The starting design was an antibody Fv that sat in no well-defined position on its target, the exosome complex component CSL4 homolog (exos-1) of Caenorhabditis elegans. All structures and binding outcomes described here came from a computer model, and none was measured in the laboratory.

Target sequence: MLAETLVAPGDKVLDAIGEYRMGKGLYEANRRIFASVAGFVNVYGFRDKSDNLVQVIEVRRSEDQLDNELLPFHGAIVTAKVMAVGLRFAKCDIISIGDKVYKKRFSALLPKKKLRPLEPELSEPFKNFVRPNDYILAKVCEDAEIKDKFVLSIAEDELGVVLCRGRFGEPMQKVDWNTVVSTRTGKTEPRKMAKVPQKCTLPTQSVA

Starting design: VH: EVQLVQSGAEVKKPGESLKISCKASGYSFTSYWIGWVRQMPGKGLEWMGYIYPGDSDTNYAGKFKDQVTISADKSISTAYLQWSSLKASDTAMYYCARFYEQFYSYFDYWGQGTLVTVSS VL: DIQMTQSPSSLSASVGDRVTITCRASQDISSFLNWYQQKPGKAPKLLIYAASSLQSGVPSRFSGSGSGTDFTFTISSLQPEDIATYYCQQEYETPVTFGQGTKVEIK

Binder residues are marked HC (heavy chain) or LC (light chain) and numbered sequentially along each chain, not by an antibody scheme. Each variant was built on the baseline, meaning the best design up to that point, and compared with it.

## Variant 1: HC E101->F and LC F32->H

HC E101->F replaced an acid in CDR-H3 with an aromatic ring, while LC F32->H put a smaller, more polar ring in CDR-L1. Neither original residue had contacts that could be assigned. Predicted affinity fell. The model could not place this variant reliably either, so it offered no structural explanation.

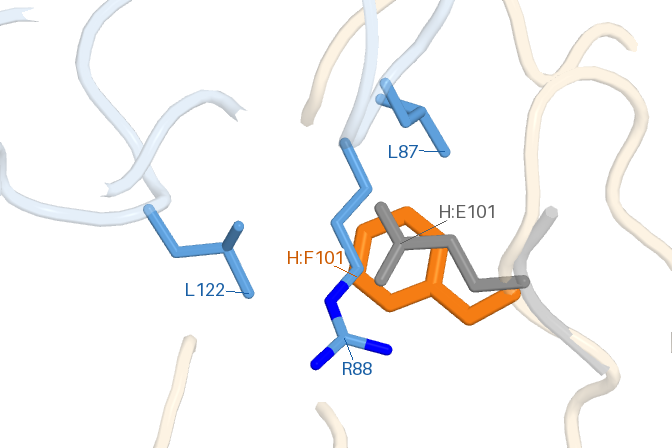
HC E101->F near target L87, R88 and L122, with the old binder laid onto the new pose, the old side chain gray, the new one orange and target residues blue. In every panel, a dashed line is a polar contact in that particular model; the text follows the consensus of the predictions, so the two can differ.

## Variant 2: HC F103->Y and HC Y104->W

Two neighboring CDR-H3 rings, both without defined partners, were changed: HC F103->Y added a hydroxyl, and HC Y104->W added bulk. The result was a poorer predicted binder. Its position remained uncertain, and the effects of the two mutations could not be separated.

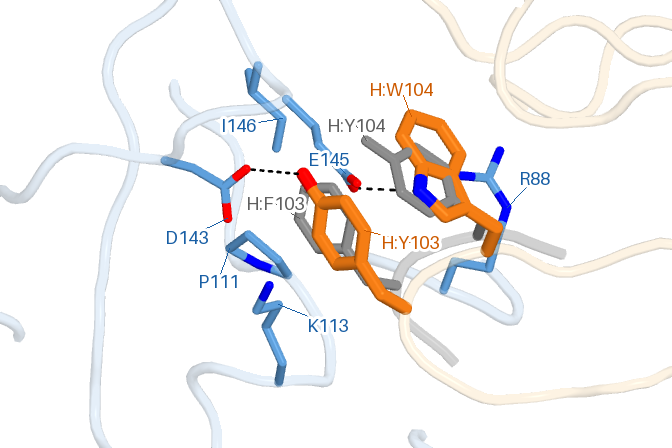
HC F103->Y and HC Y104->W near target R88, P111, K113 and I146, with the old binder overlaid on the new pose.

## Variant 3: HC F103->Y and LC F32->Y

HC F103->Y in CDR-H3 and LC F32->Y in CDR-L1 each added a hydroxyl to a phenylalanine with no established contacts. Predicted affinity rose sharply, and this became the baseline.

The Fv now had a definite site on the target's strands and adjoining loops. HC Y103 rested against target K91 and S107 and hydrogen-bonded to D93, while LC Y32 lay against target M83, A84 and K91. Tyrosine plausibly suited this mixed surface because its ring can cover the hydrocarbon stem of a lysine while its hydroxyl meets a polar group or water. Neither mutation could be credited alone, especially as HC F103->Y had also appeared in the disfavored variant 2.

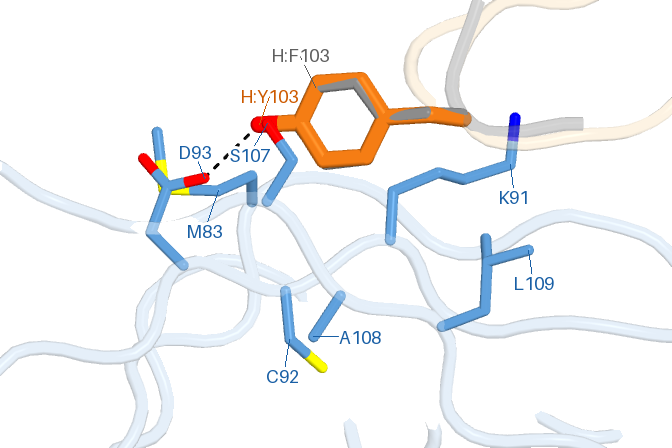
HC F103->Y among target M83, K91, D93, S107 and L109.

## Variant 4: HC Y52->R

In CDR-H2, HC Y52->R exchanged a ring that lay against target R88 for a flexible, positively charged side chain. The calculation strongly disfavored it, and the Fv no longer had a clear placement. Losing the ring and bringing a like charge toward target R88 probably both contributed.

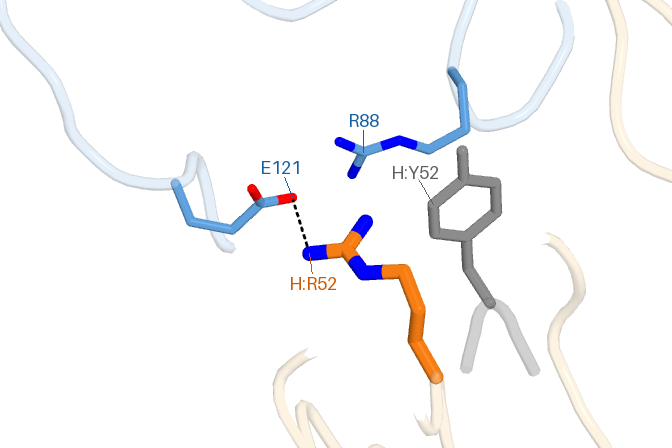
HC Y52->R with target R88 and E121.

## Variant 5: HC Q102->W

HC Q102->W placed the largest side chain at a CDR-H3 position that had made a backbone hydrogen bond to target K91. By the model, this variant was much less likely to bind. No dependable contacts emerged. A side-chain change need not break a backbone bond, but the bulky indole may have kept the loop from seating.

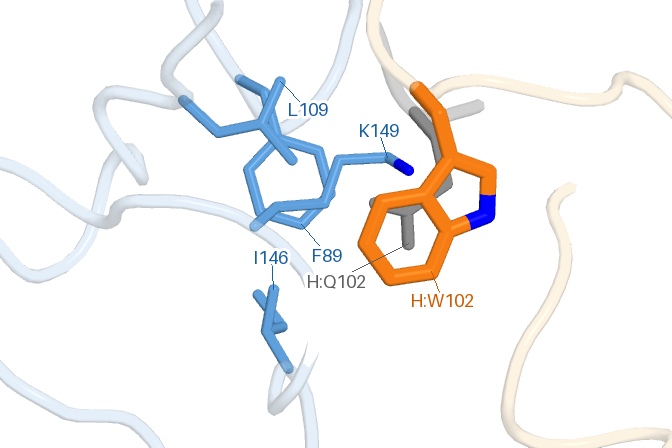
HC Q102->W with target F89, L109, I146 and K149.

## Variant 6: HC W33->R

The CDR-H1 tryptophan replaced in HC W33->R had covered target L87 and R88. The modelled interaction got weaker. The Fv adopted a different pose, with HC R33 against target P125. Arginine was probably a poor substitute for a broad ring beside a leucine and another arginine.

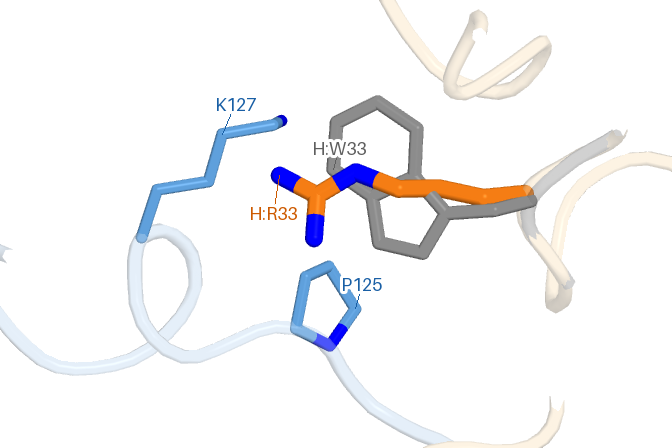
HC W33->R near target P125 and K127, with the old binder superimposed on the new pose.

## Variant 7: HC Y103->D and LC Y32->F

HC Y103->D put a short acid in place of the tyrosine that met target K91, S107 and D93. LC Y32->F removed the hydroxyl from the ring beside target M83, A84 and K91. Predicted affinity fell steeply, and the model settled on no binding mode. Aspartate would have given up the ring's packing and might have repelled target D93, although the LC mutation could also have mattered.

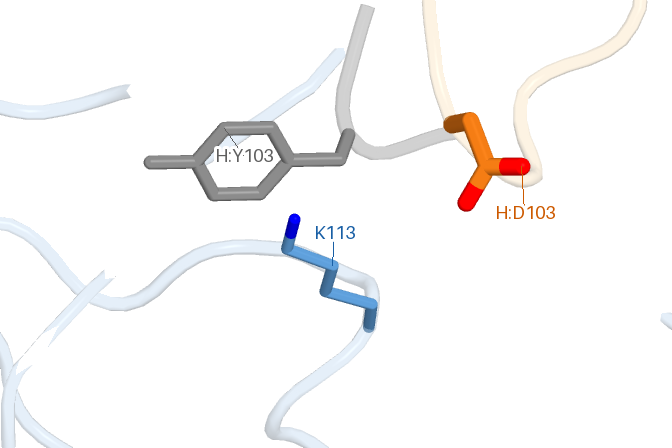
HC Y103->D near target K113, with the old binder laid onto the new pose.

## Variant 8: HC W33->H and LC Y32->F

HC W33->H shrank the ring covering target L87 and R88, and LC Y32->F again altered the residue next to target M83, A84 and K91. This was a much poorer predicted binder, with no trustworthy placement. The shared mutation in variants 7 and 8 suggested a role for the LC Y32 hydroxyl, but its removal was never tested alone.

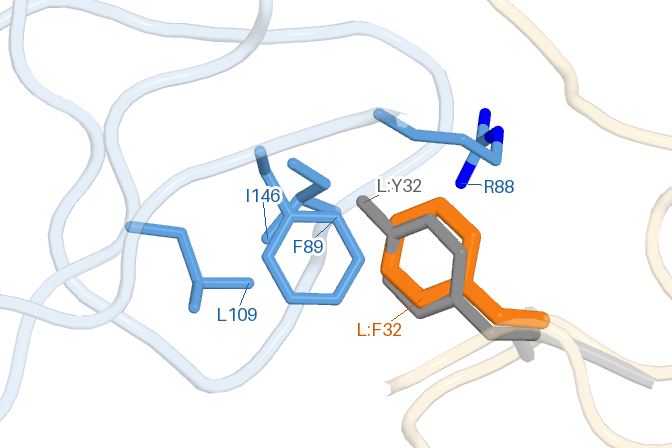
LC Y32->F with target R88, F89, L109 and I146, the old binder overlaid on the new pose.

## Variant 9: HC Q102->N and LC V96->Y

HC Q102->N shortened the residue whose backbone bonded to target K91. LC V96->Y enlarged a CDR-L3 residue that had no consistent contact with the target. The calculation favored the pair, and both mutations entered the baseline.

HC N102 kept the backbone bond, and LC Y96 reached target L87. Nearby, LC Y92 gained packing against target A84 but lost hydrogen bonds to V85 and N133, and HC D55 stopped packing against target L122. Better burial of the leucine was a plausible reason for the gain, though the HC mutation may have shared in it.

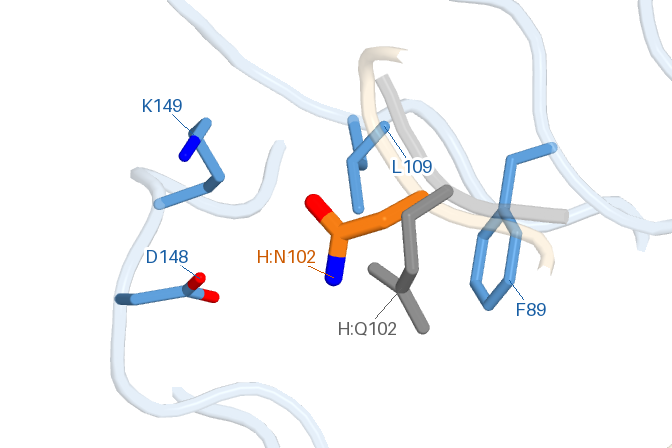
HC Q102->N with target F89, L109, D148 and K149.

## Variant 10: HC E101->V

HC E101->V replaced a CDR-H3 glutamate that lay along target L87, R88 and F89 and hydrogen-bonded to their backbone. The modelled interaction became far weaker, and the Fv's position became uncertain. A carboxylate can accept hydrogen bonds from backbone amides, whereas valine's side chain cannot, so the mutation probably removed an anchor.

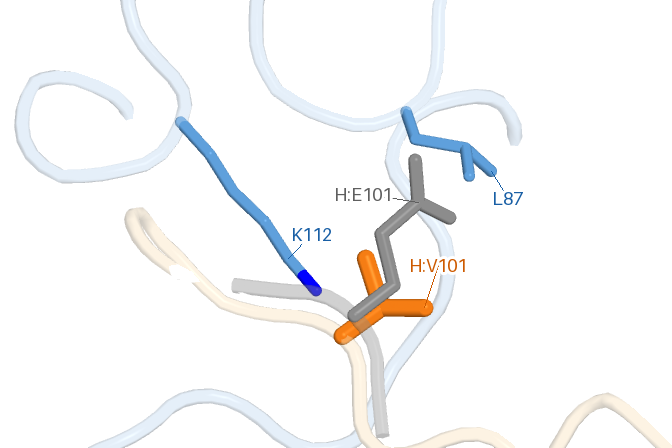
HC E101->V near target L87 and K112, with the old binder superimposed on the new pose.

## Variant 11: HC Y50->M

In CDR-H2, HC Y50->M swapped a rigid ring touching target L87 for a flexible nonpolar chain. Predicted affinity rose, and the mutation was carried forward.

HC M50 still touched target L87. HC N59 and LC T94 now did too, while HC F99 lost its contact. The slimmer methionine may have let the two chains close more comfortably around the leucine.

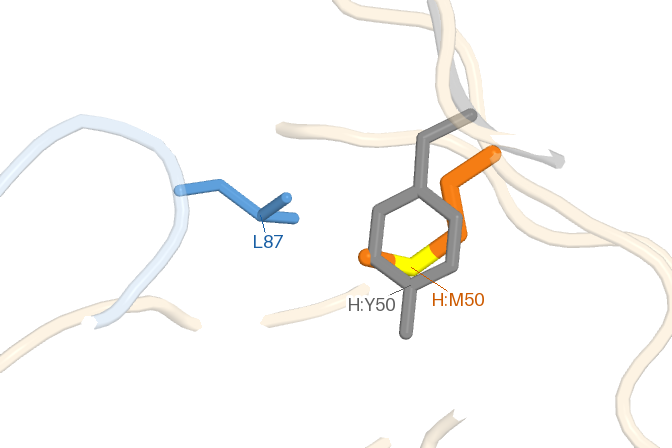
HC Y50->M beside target L87.

## Variant 12: HC Y104->D

HC Y104->D introduced an acid at a CDR-H3 position that had only grazed target K91. The model rated the variant far less likely to bind.

HC D104 made no lasting contact. Although HC Y103 gained target L109, the hydrogen bonds from HC N102 to target D148 and from HC S105 to target K91 disappeared, as did the contact of HC N59 with target L87. These indirect losses suggested that the tyrosine had supported the loop's shape, a role that requires little contact with the target.

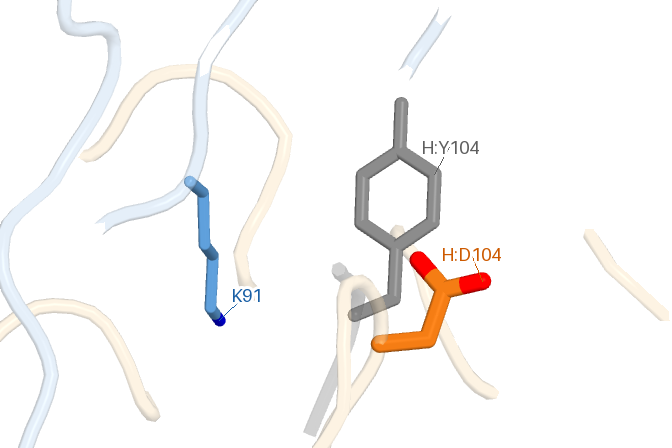
HC Y104->D with target K91.

## Variant 13: HC W33->G and LC E91->Y

HC W33->G removed the side chain covering target L87 and R88, and LC E91->Y replaced a CDR-L3 acid that formed a salt bridge with target K91. Together they made a far poorer predicted binder.

HC G33 had no stable partner, and LC Y91 merely brushed target A84. Other contacts appeared, including a salt bridge from HC D57 to target K112, but CDR-H3 lost hydrogen bonds to target D148 and K91. The missing ring, the broken charge pair at target K91, or both could have explained the drop.

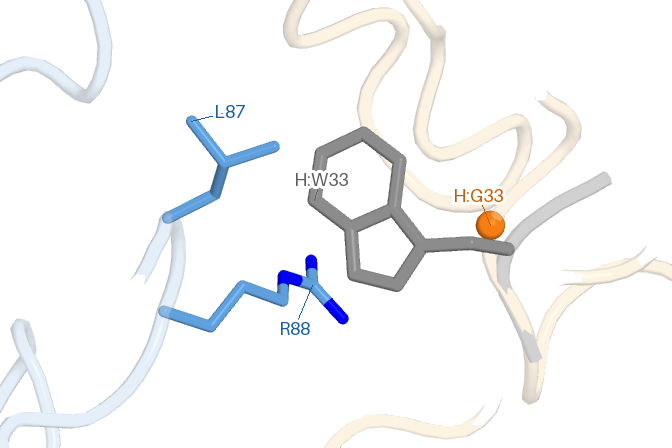
HC W33->G with target L87 and R88.

## Variant 14: HC Y103->E

HC Y103->E replaced a ring that lay against target K91, S107 and K149, in a residue that hydrogen-bonded to target D93 and, through its backbone, to K91. Predicted affinity fell by a wide margin.

HC E103 kept the backbone bond, hydrogen-bonded to target S107 and formed a salt bridge with K149. However, the ring's packing and the bond to target D93 were gone, along with the bonds from HC N102 to target D148 and from HC S105 to target K91. The new polar contacts apparently could not make up for these losses, in keeping with the result for aspartate in variant 7.

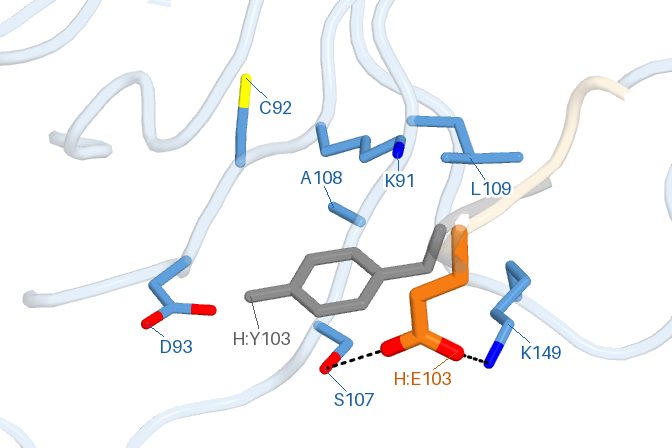
HC Y103->E among target K91, D93, S107, L109 and K149.

## The best design and what the predictions favored

Variant 11 was the best overall and a far better predicted binder than the start, with a confidently modelled interface. It carried HC Y50->M, HC Q102->N, HC F103->Y, LC F32->Y and LC V96->Y.

Final design: VH: EVQLVQSGAEVKKPGESLKISCKASGYSFTSYWIGWVRQMPGKGLEWMGMIYPGDSDTNYAGKFKDQVTISADKSISTAYLQWSSLKASDTAMYYCARFYENYYSYFDYWGQGTLVTVSS VL: DIQMTQSPSSLSASVGDRVTITCRASQDISSYLNWYQQKPGKAPKLLIYAASSLQSGVPSRFSGSGSGTDFTFTISSLQPEDIATYYCQQEYETPYTFGQGTKVEIK

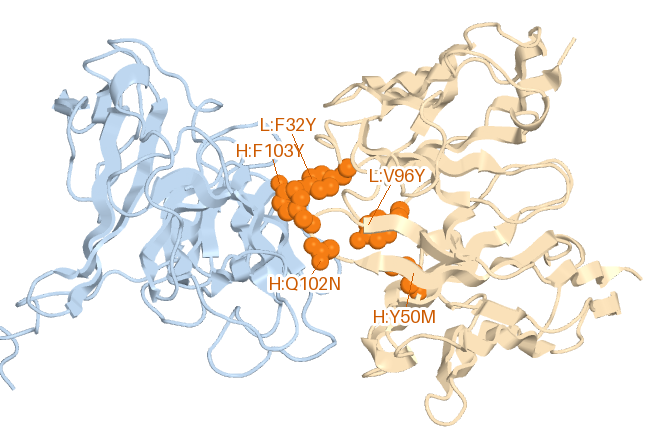
The whole final complex, with the target pale blue, the binder pale orange and side chains that differ from the start as orange spheres.

The predictions favored a binder that held two neighboring patches. At the target's L87 and R88 loop, they favored a broad ring at HC W33, a flexible nonpolar chain at HC M50 and an aromatic residue at HC Y52. LC Y96 helped enclose the leucine, HC D55 paired with the arginine, and the acid of HC E101 bonded to the loop's backbone.

Around target K91, they favored tyrosines at HC 103 and LC 32, the former also reaching target D93. The acidic LC E91 and the small, polar HC S105 met the lysine, while the compact amide of HC N102 bonded to target D148. Support for LC Y32, LC E91, LC Y96 and HC N102 came only from contacts and paired mutations.

The changes to avoid, by these predictions, were arginine at HC 33 or HC 52, a nonpolar residue at HC 101, a bulky ring at HC 102, and acids at HC 103 or HC 104. Although the site was rich in positive charges, the calculation disfavored every variant that traded a CDR-H3 tyrosine for a negative one.